Substitutions in a minibinder against a DUF2200 family protein

Target, a DUF2200 family protein from Bacillota: MTSNERVYNYTFSSIYKNYVNKVERKDKPVEQLDALLKWLTELNDNELAEYKQNNATLREFFEAAPMNPRRKEIKGVVCGVRVEDIEDPLMQEIRYMDKIVDELARGKNFENIFR

Starting binder, 74 residues: MTEEEKKAIKAIIEVLKEFLERAKKGESYTWVDIDELLAKYGVADAKLFQKLASVADADVKELEELIKEFEALQ

Here is the predicted structure of the unmutated complex.
Amino acid sequence: MTSNERVYNYTFSSIYKNYVNKVERKDKPVEQLDALLKWLTELNDNELAEYKQNNATLREFFEAAPMNPRRKEIKGVVCGVRVEDIEDPLMQEIRYMDKIVDELARGKNFENIFR
Amino acid sequence: MTEEEKKAIKAIIEVLKEFLERAKKGESYTWVDIDELLAKYGVADAKLFQKLASVADADVKELEELIKEFEALQ
């Protein structure tokens, strides 16, 4: 039983705006946020730019994106949840994204956020 | 003020108090956790999510002032 459908129906563009606010409050450049998102999803600049302004849901976004296989090396806890232990595949994709953005906002060395 | 509005204001105050407790520990919420928290209080809504997410990383003083503002509406 999935209780996560509300989360999957948020748009990527709205979540991206939230991420920009998060990293800018910590004085991190949006260019670094975008580099991590491109690494995670294997989208190019034009594709990512389209998702920043369209109405694609997170389900649609993660279903369309190629996704870097190295994302499975992302491990650790964010907000009490260990990302490698998440069972729902779509929620796990979302939490991988959450994890690397949180690492940027918390000041992890940028080169070490890439896996 | 309607009963629905009173419930929403109470829920907003409870969410802001959760943000405050995290801020005191030097912690923050991610947006997925914000959505879960709003659902816990029965107020999950896309507009409210965006507004609360924008302040989830606010400092202790900002959060205390926001809580006072919403408490004054009760």

The site is a mostly helical surface with a hydrophobic pocket formed by target V7, Y10, I15, Y19, L58 and I94. Binder W31 sits in this pocket. Around it, binder D35 forms a salt bridge with target R6, binder D33 and E36 with target R95, and binder E62 with target R25. All structures and effects described here are computed predictions, and none has been checked by experiment. Each step is compared with the parent, the best design up to that point.

Step 1 is R22M+S28Q+W31L. Binder R22 and S28 only graze the target, while W31, in helix 2, fills the pocket and hydrogen bonds to target Y19 and D98. If you make these substitutions, predicted binding stays about level, and the parent is kept. Binder L31 packs only against target I15, but Q28 meets target K22, and contacts appear elsewhere with target M91, N18 and R25. These may offset the emptier pocket.

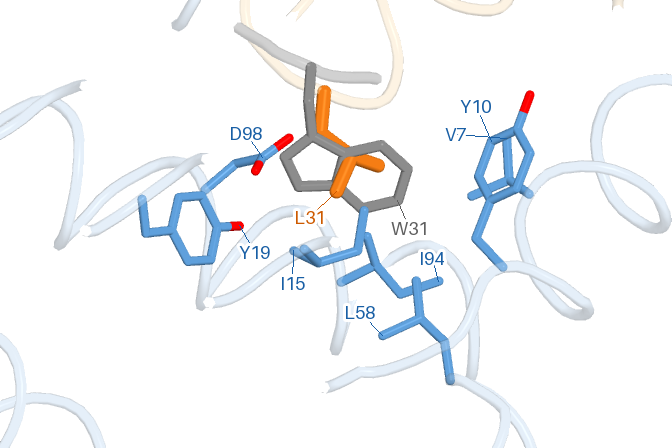
W31L among target V7, Y10, I15, Y19, L58 and I94, with the old side chain gray, the new one orange and target residues blue. Each close-up shows one of several predicted models, with close polar atoms joined by dashes; the discussion ignores those that don't recur across predictions.

Step 2 is T30S+A44F, both in loops. Binder T30 packs against and hydrogen bonds to target D98, and A44 rests on target R6. Swapped into the parent, the pair boosts predicted binding and is carried forward. Binder S30 keeps the hydrogen bond, F44 stays on target R6, and the backbone of binder G26 gains a bond to target R106. The ring may cover the arginine better than a methyl does, though either substitution could be responsible.

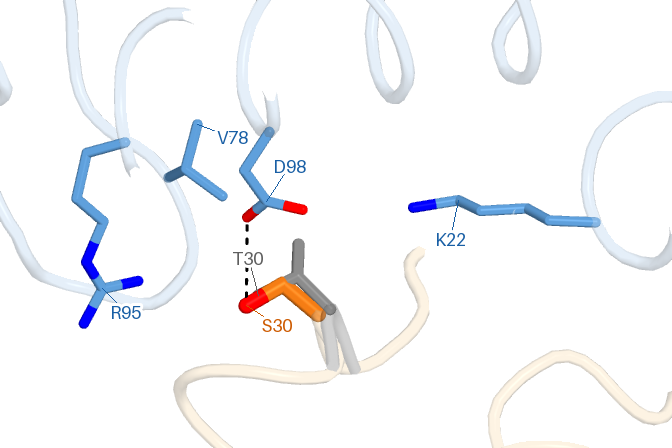
T30S beside target K22, V78, R95 and D98.

Step 3 is R22K+D33K+F44A. Binder R22 and D33 both touch target C79, D33 also pairs with target R95, and F44 covers target R6. Placed in the parent, the set shifts predicted binding sharply for the worse. No reliable bound structure emerges, so the loss cannot be traced to a particular contact.

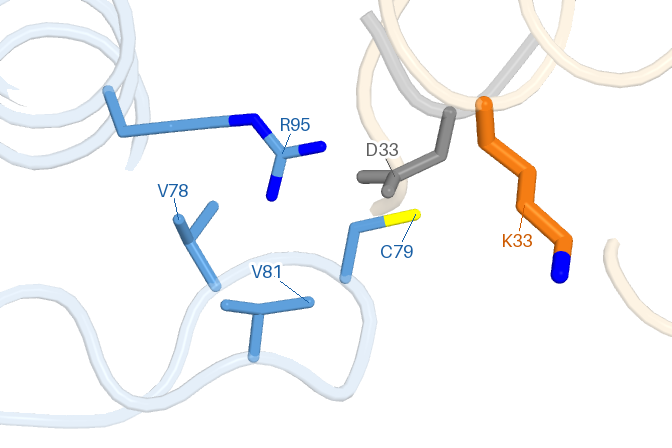
D33K with target V78, C79, V81 and R95.

Step 4 is W31F+V32L+D33K, all in helix 2. Binder W31 occupies the pocket, and V32 and D33 contact target R95. With these substitutions, predicted binding falls steeply. The binder's placement becomes uncertain. Phenylalanine is smaller than tryptophan and cannot make its hydrogen bond to target Y19, which is one possible cause.

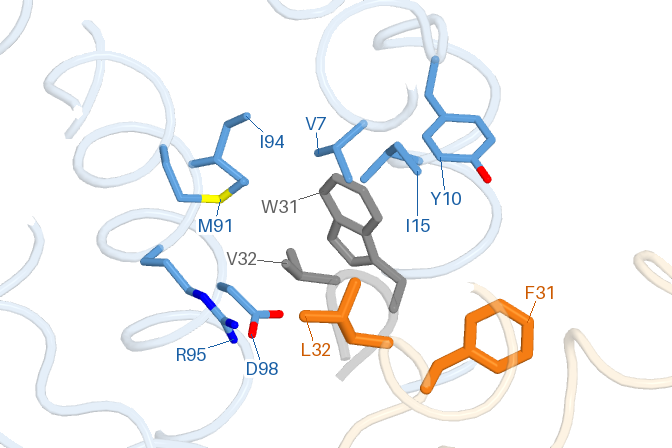
W31F+V32L laid onto the parent's pose, near target V7, Y10, I15, I94 and R95.

Step 5 is Y29F+S30D+F49V. Binder Y29 lies against target C79, S30 bonds to target D98, and F49, in helix 3, rests on target Y10. The combination impairs modelled binding. Binder D30 gains a salt bridge with target R95 but sits near the like charge of target D98. Binder V49 still reaches target Y10, while W31 loses target Y19. Repulsion and thinner packing may both contribute.

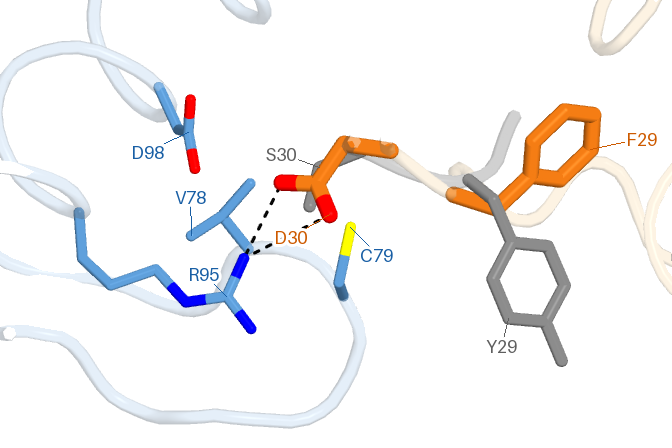
Y29F+S30D beside target V78, C79, R95 and D98.

Step 6 is S28E+S30A+A39Q. Binder S28 skims target D102 and R106, S30 bonds to target D98, and A39 just reaches target R6. Together these shift predicted binding unfavorably. Binder E28 pairs with target K99 and Q39 bonds to target R6, yet E28 also approaches acidic target D102, and A30 has no hydroxyl to offer. Those costs may outweigh the added contacts.

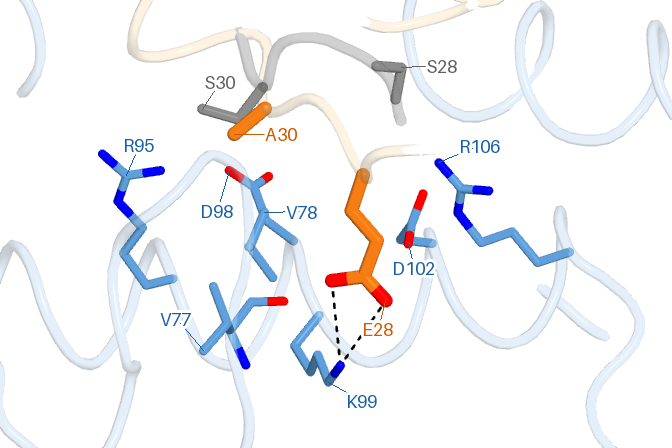
S28E+S30A near target D98, K99, D102 and R106, with the parent laid onto the new pose.

Step 7 is A53L+D57L. Binder A53, in helix 3, lightly touches target N18, and loop residue D57 brushes target K22, R25 and K26. If you put leucine at both, expected binding goes down. The modelled arrangement is too uncertain to read, though two greasy side chains may be a poor match for this polar, basic patch.

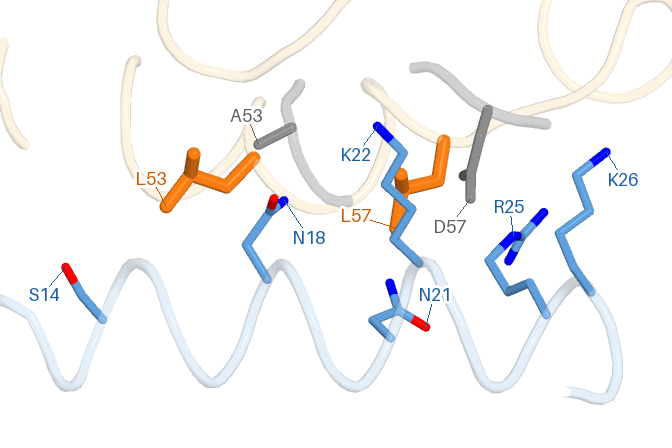
A53L+D57L facing target N18, N21, K22, R25 and K26.

Step 8 is D35E+D57L. Binder D35, in helix 2, pairs with target R6, bonds to target Y10 and touches target V7, while D57 borders the basic patch. Swapped in, the pair weakens predicted binding. Binder E35 retains those interactions, and L57 leans on target K22. D57L is common to this loss and the previous one, suggesting that negative charge is useful there, although it is not tested alone.

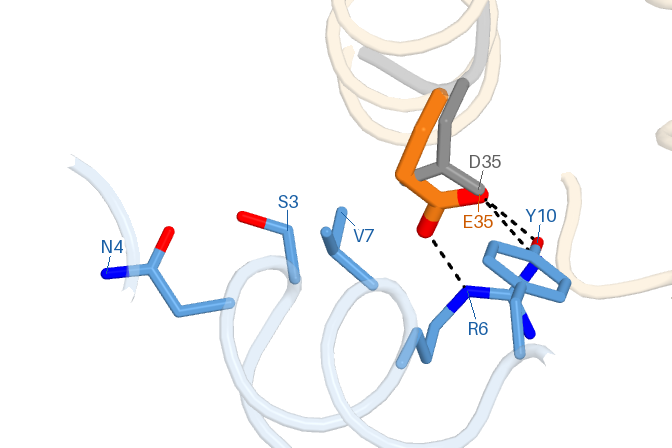
D35E next to target R6, V7 and Y10.

Step 9 is D33K alone. Binder D33 touches target C79 and pairs with target R95, but also lies near acidic target D98. Placed in the parent, D33K leaves predicted binding about where it was and is not kept. The lysine still packs against target C79. Losing an attraction and a repulsion together may even out, and D33K by itself does not account for steps 3 and 4.

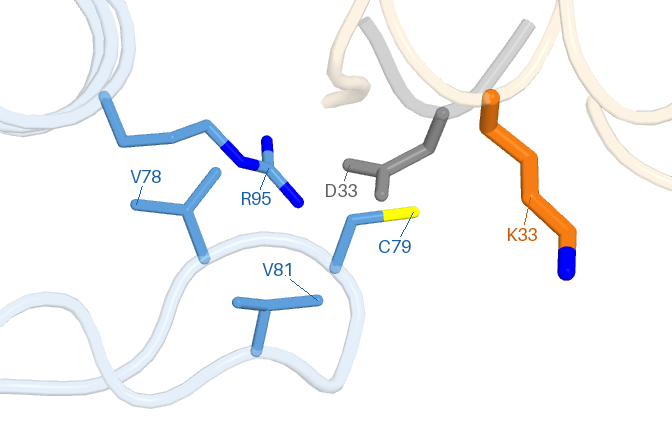
D33K near target V78, C79, V81 and R95.

Step 10 is S30N+F44L+F49H. Binder S30 bonds to target D98, and the two phenylalanines cover target R6 and Y10. Make all three substitutions and computed binding drops. The variant has no dependable docked position, so contacts cannot show which one matters.

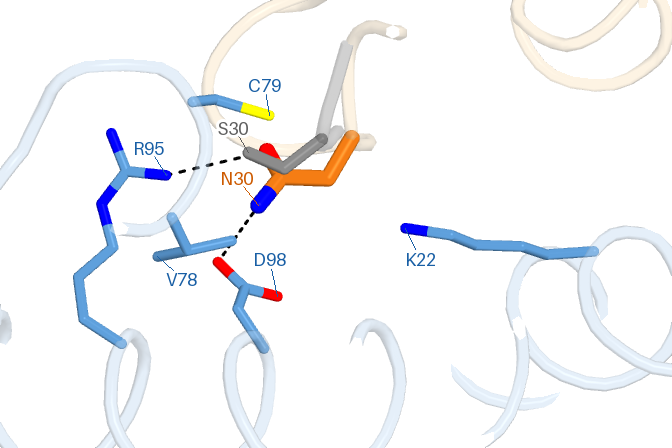
S30N with target K22, C79, R95 and D98.

Step 11 is V32L. Binder V32, next to the tryptophan, packs only against target R95. This substitution boosts predicted binding and joins the parent. Binder L32 reaches target V7, I94 and D98 as well, so the longer side chain probably fills space at the pocket's edge. With V32L and D33K each tolerated alone, W31F becomes the main suspect in step 4, though the tolerated W31L set in step 1 argues against size as the whole explanation.

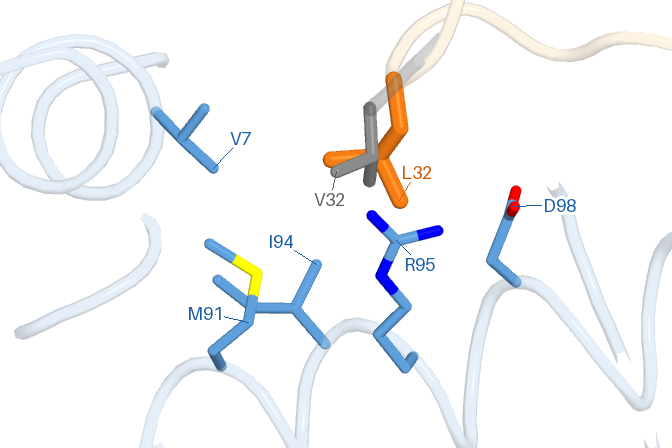
V32L among target V7, M91, I94, R95 and D98.

Step 12 is R22A+A56L+D59S. In this parent, binder R22 and D59 make no lasting target contact, and the backbone of A56 bonds to target R25. The set shifts modelled binding strongly downward. Binder L56 loses that bond and only grazes target R25, while A22 and S59 stay off the target. The loop may have moved, but the contacts explain little of so large a loss.

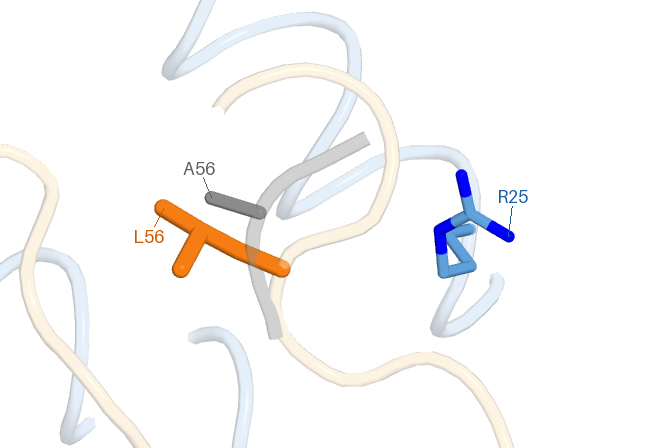
A56L beside target R25.

Step 13 is I34V+L48A+S54N. Binder I34 and L48 have no stable target partner, and S54, in helix 3, bonds to target N21 through a backbone hydrogen bond. If you make these substitutions, predicted binding goes up, and all three are kept. Binder N54 hydrogen bonds to target N18 and N21 and makes a backbone bond with target R25. This polar network is the likeliest reason, though V34 and A48 could help by altering the binder's own packing.

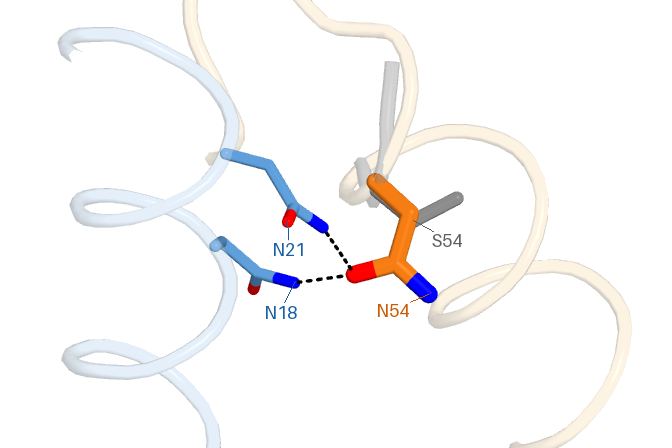
S54N with target N18 and N21.

Step 14 is I12V+E14V+V60P. These binder positions, in helices 1 and 4, have no persistent contact with the target. Swapped in, the set does not appreciably alter predicted binding, and the parent stands. The new residues also stay clear of the target, which probably explains the indifference.

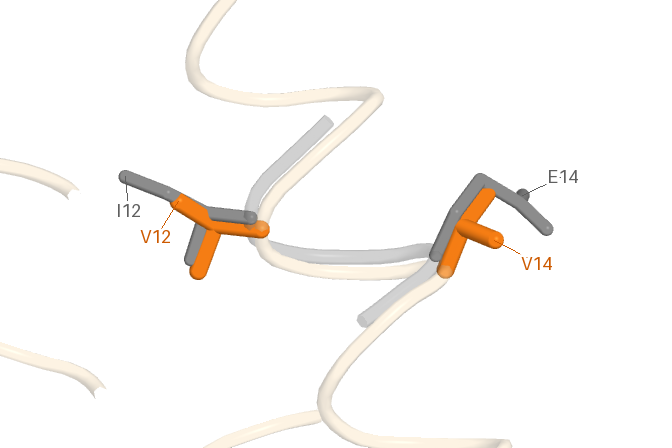
I12V+E14V, with no target residue near enough to draw.

Step 15 is E27Q+F49L+N54A. Binder E27 skims target R106, F49 now covers target Y10 and I15, and N54 bonds to target N18 and N21. In the parent, these substitutions shift predicted binding far downward. Binder L49 loses target I15, A54 keeps only backbone bonds, and A56 lets go of target R25. Helix 3 seems to lose both its hydrophobic and its polar hold.

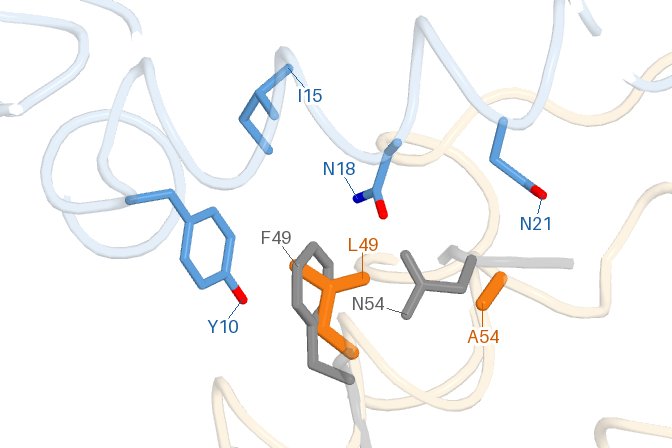
F49L+N54A near target Y10, I15, N18 and N21.

Step 16 is S28K+F49L. Binder S28 hydrogen bonds to target D102, and F49 covers target Y10 and I15. With both replaced, expected binding goes down sharply. Binder K28 gives up the hydrogen bond and sits against positively charged target R106, while L49 again misses target I15. Repulsion may contribute, and every set that removes binder F49 has fared worse, pointing to a need for that ring.

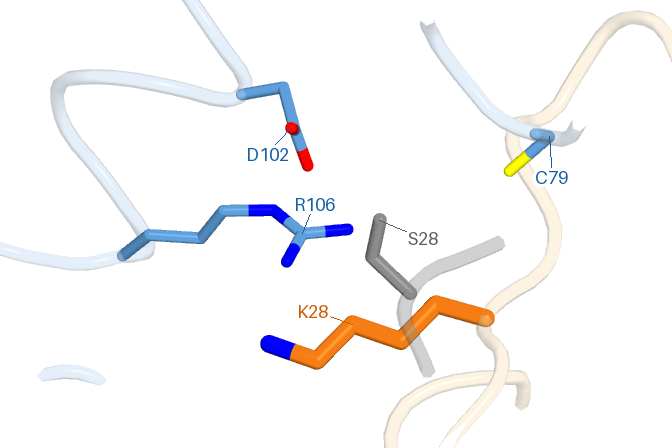
S28K beside target C79, D102 and R106.

Step 17 is D33K+A56L+E69K. Binder D33 now only brushes target C79, A56 has its backbone bond to target R25, and E69 is off the interface. The combination improves predicted binding and becomes the parent. Binder K33 packs against target C79, and L56 lies on target K22 while keeping the backbone bond. Leucine may suit the lysine's hydrocarbon stem. The contrast with step 12 suggests that its effect depends on the surrounding sequence, or that R22A or D59S caused that loss.

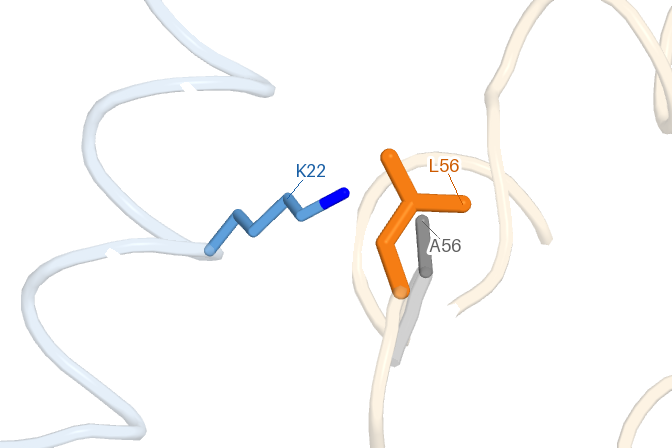
A56L next to target K22.

Step 18 is E18D+A46E. Neither binder E18, in helix 1, nor A46, in helix 3, steadily touches the target. Placed in the parent, the pair shifts predicted binding favorably and is kept. Binder D18 remains off the interface and E46 only grazes target S14, but binder Q50 gains a hydrogen bond to that serine and S30 meets target C79. The benefit may be indirect, and the contacts do not settle it.

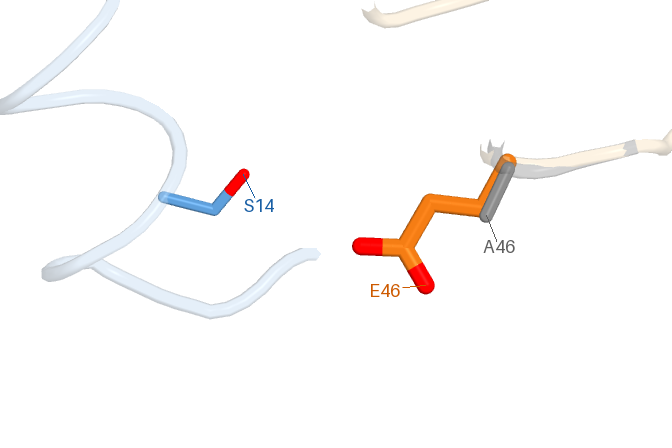
A46E near target S14.

The best design carries E18D+T30S+V32L+D33K+I34V+A44F+A46E+L48A+S54N+A56L+E69K. It is predicted to bind far better than the start, and its interface is modelled with confidence.

Final binder: MTEEEKKAIKAIIEVLKDFLERAKKGESYSWLKVDELLAKYGVFDEKAFQKLANVLDADVKELEELIKKFEALQ

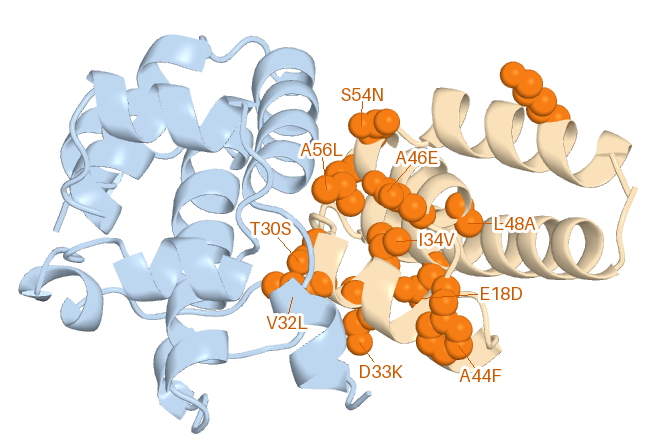
The final complex, with the target pale blue, the binder pale orange and side chains that differ from the start as orange spheres.

The predictions favor a hydrophobic center with a carefully matched polar rim. At the center, binder W31 fills the pocket and bonds to target Y19, L32 extends the packing across target V7, I94 and R95, and F49 covers target Y10 and I15. Of the gains, only that from L32 is isolated by a single substitution, so the other preferences are inferred from combinations.

On the rim, the favored design has serines at binder positions 28 and 30 to bond with target D102 and D98, and an acid at 35 and a ring at 44 to meet target R6. Amides at binder 50 and 54 bond with target S14, N18 and N21. The basic patch of target K22, R25 and K26 is met by acids at binder 57 and 62, a leucine at 56 and backbone hydrogen bonds. Binder position 33 tolerates either charge.

The predictions disfavor sets that put an acid at binder 30 or either charge at 28, replace F49, strip the amide from 54, or trade D57 for leucine. They also caution against combinations that disturb the backbone bond between binder position 56 and target R25.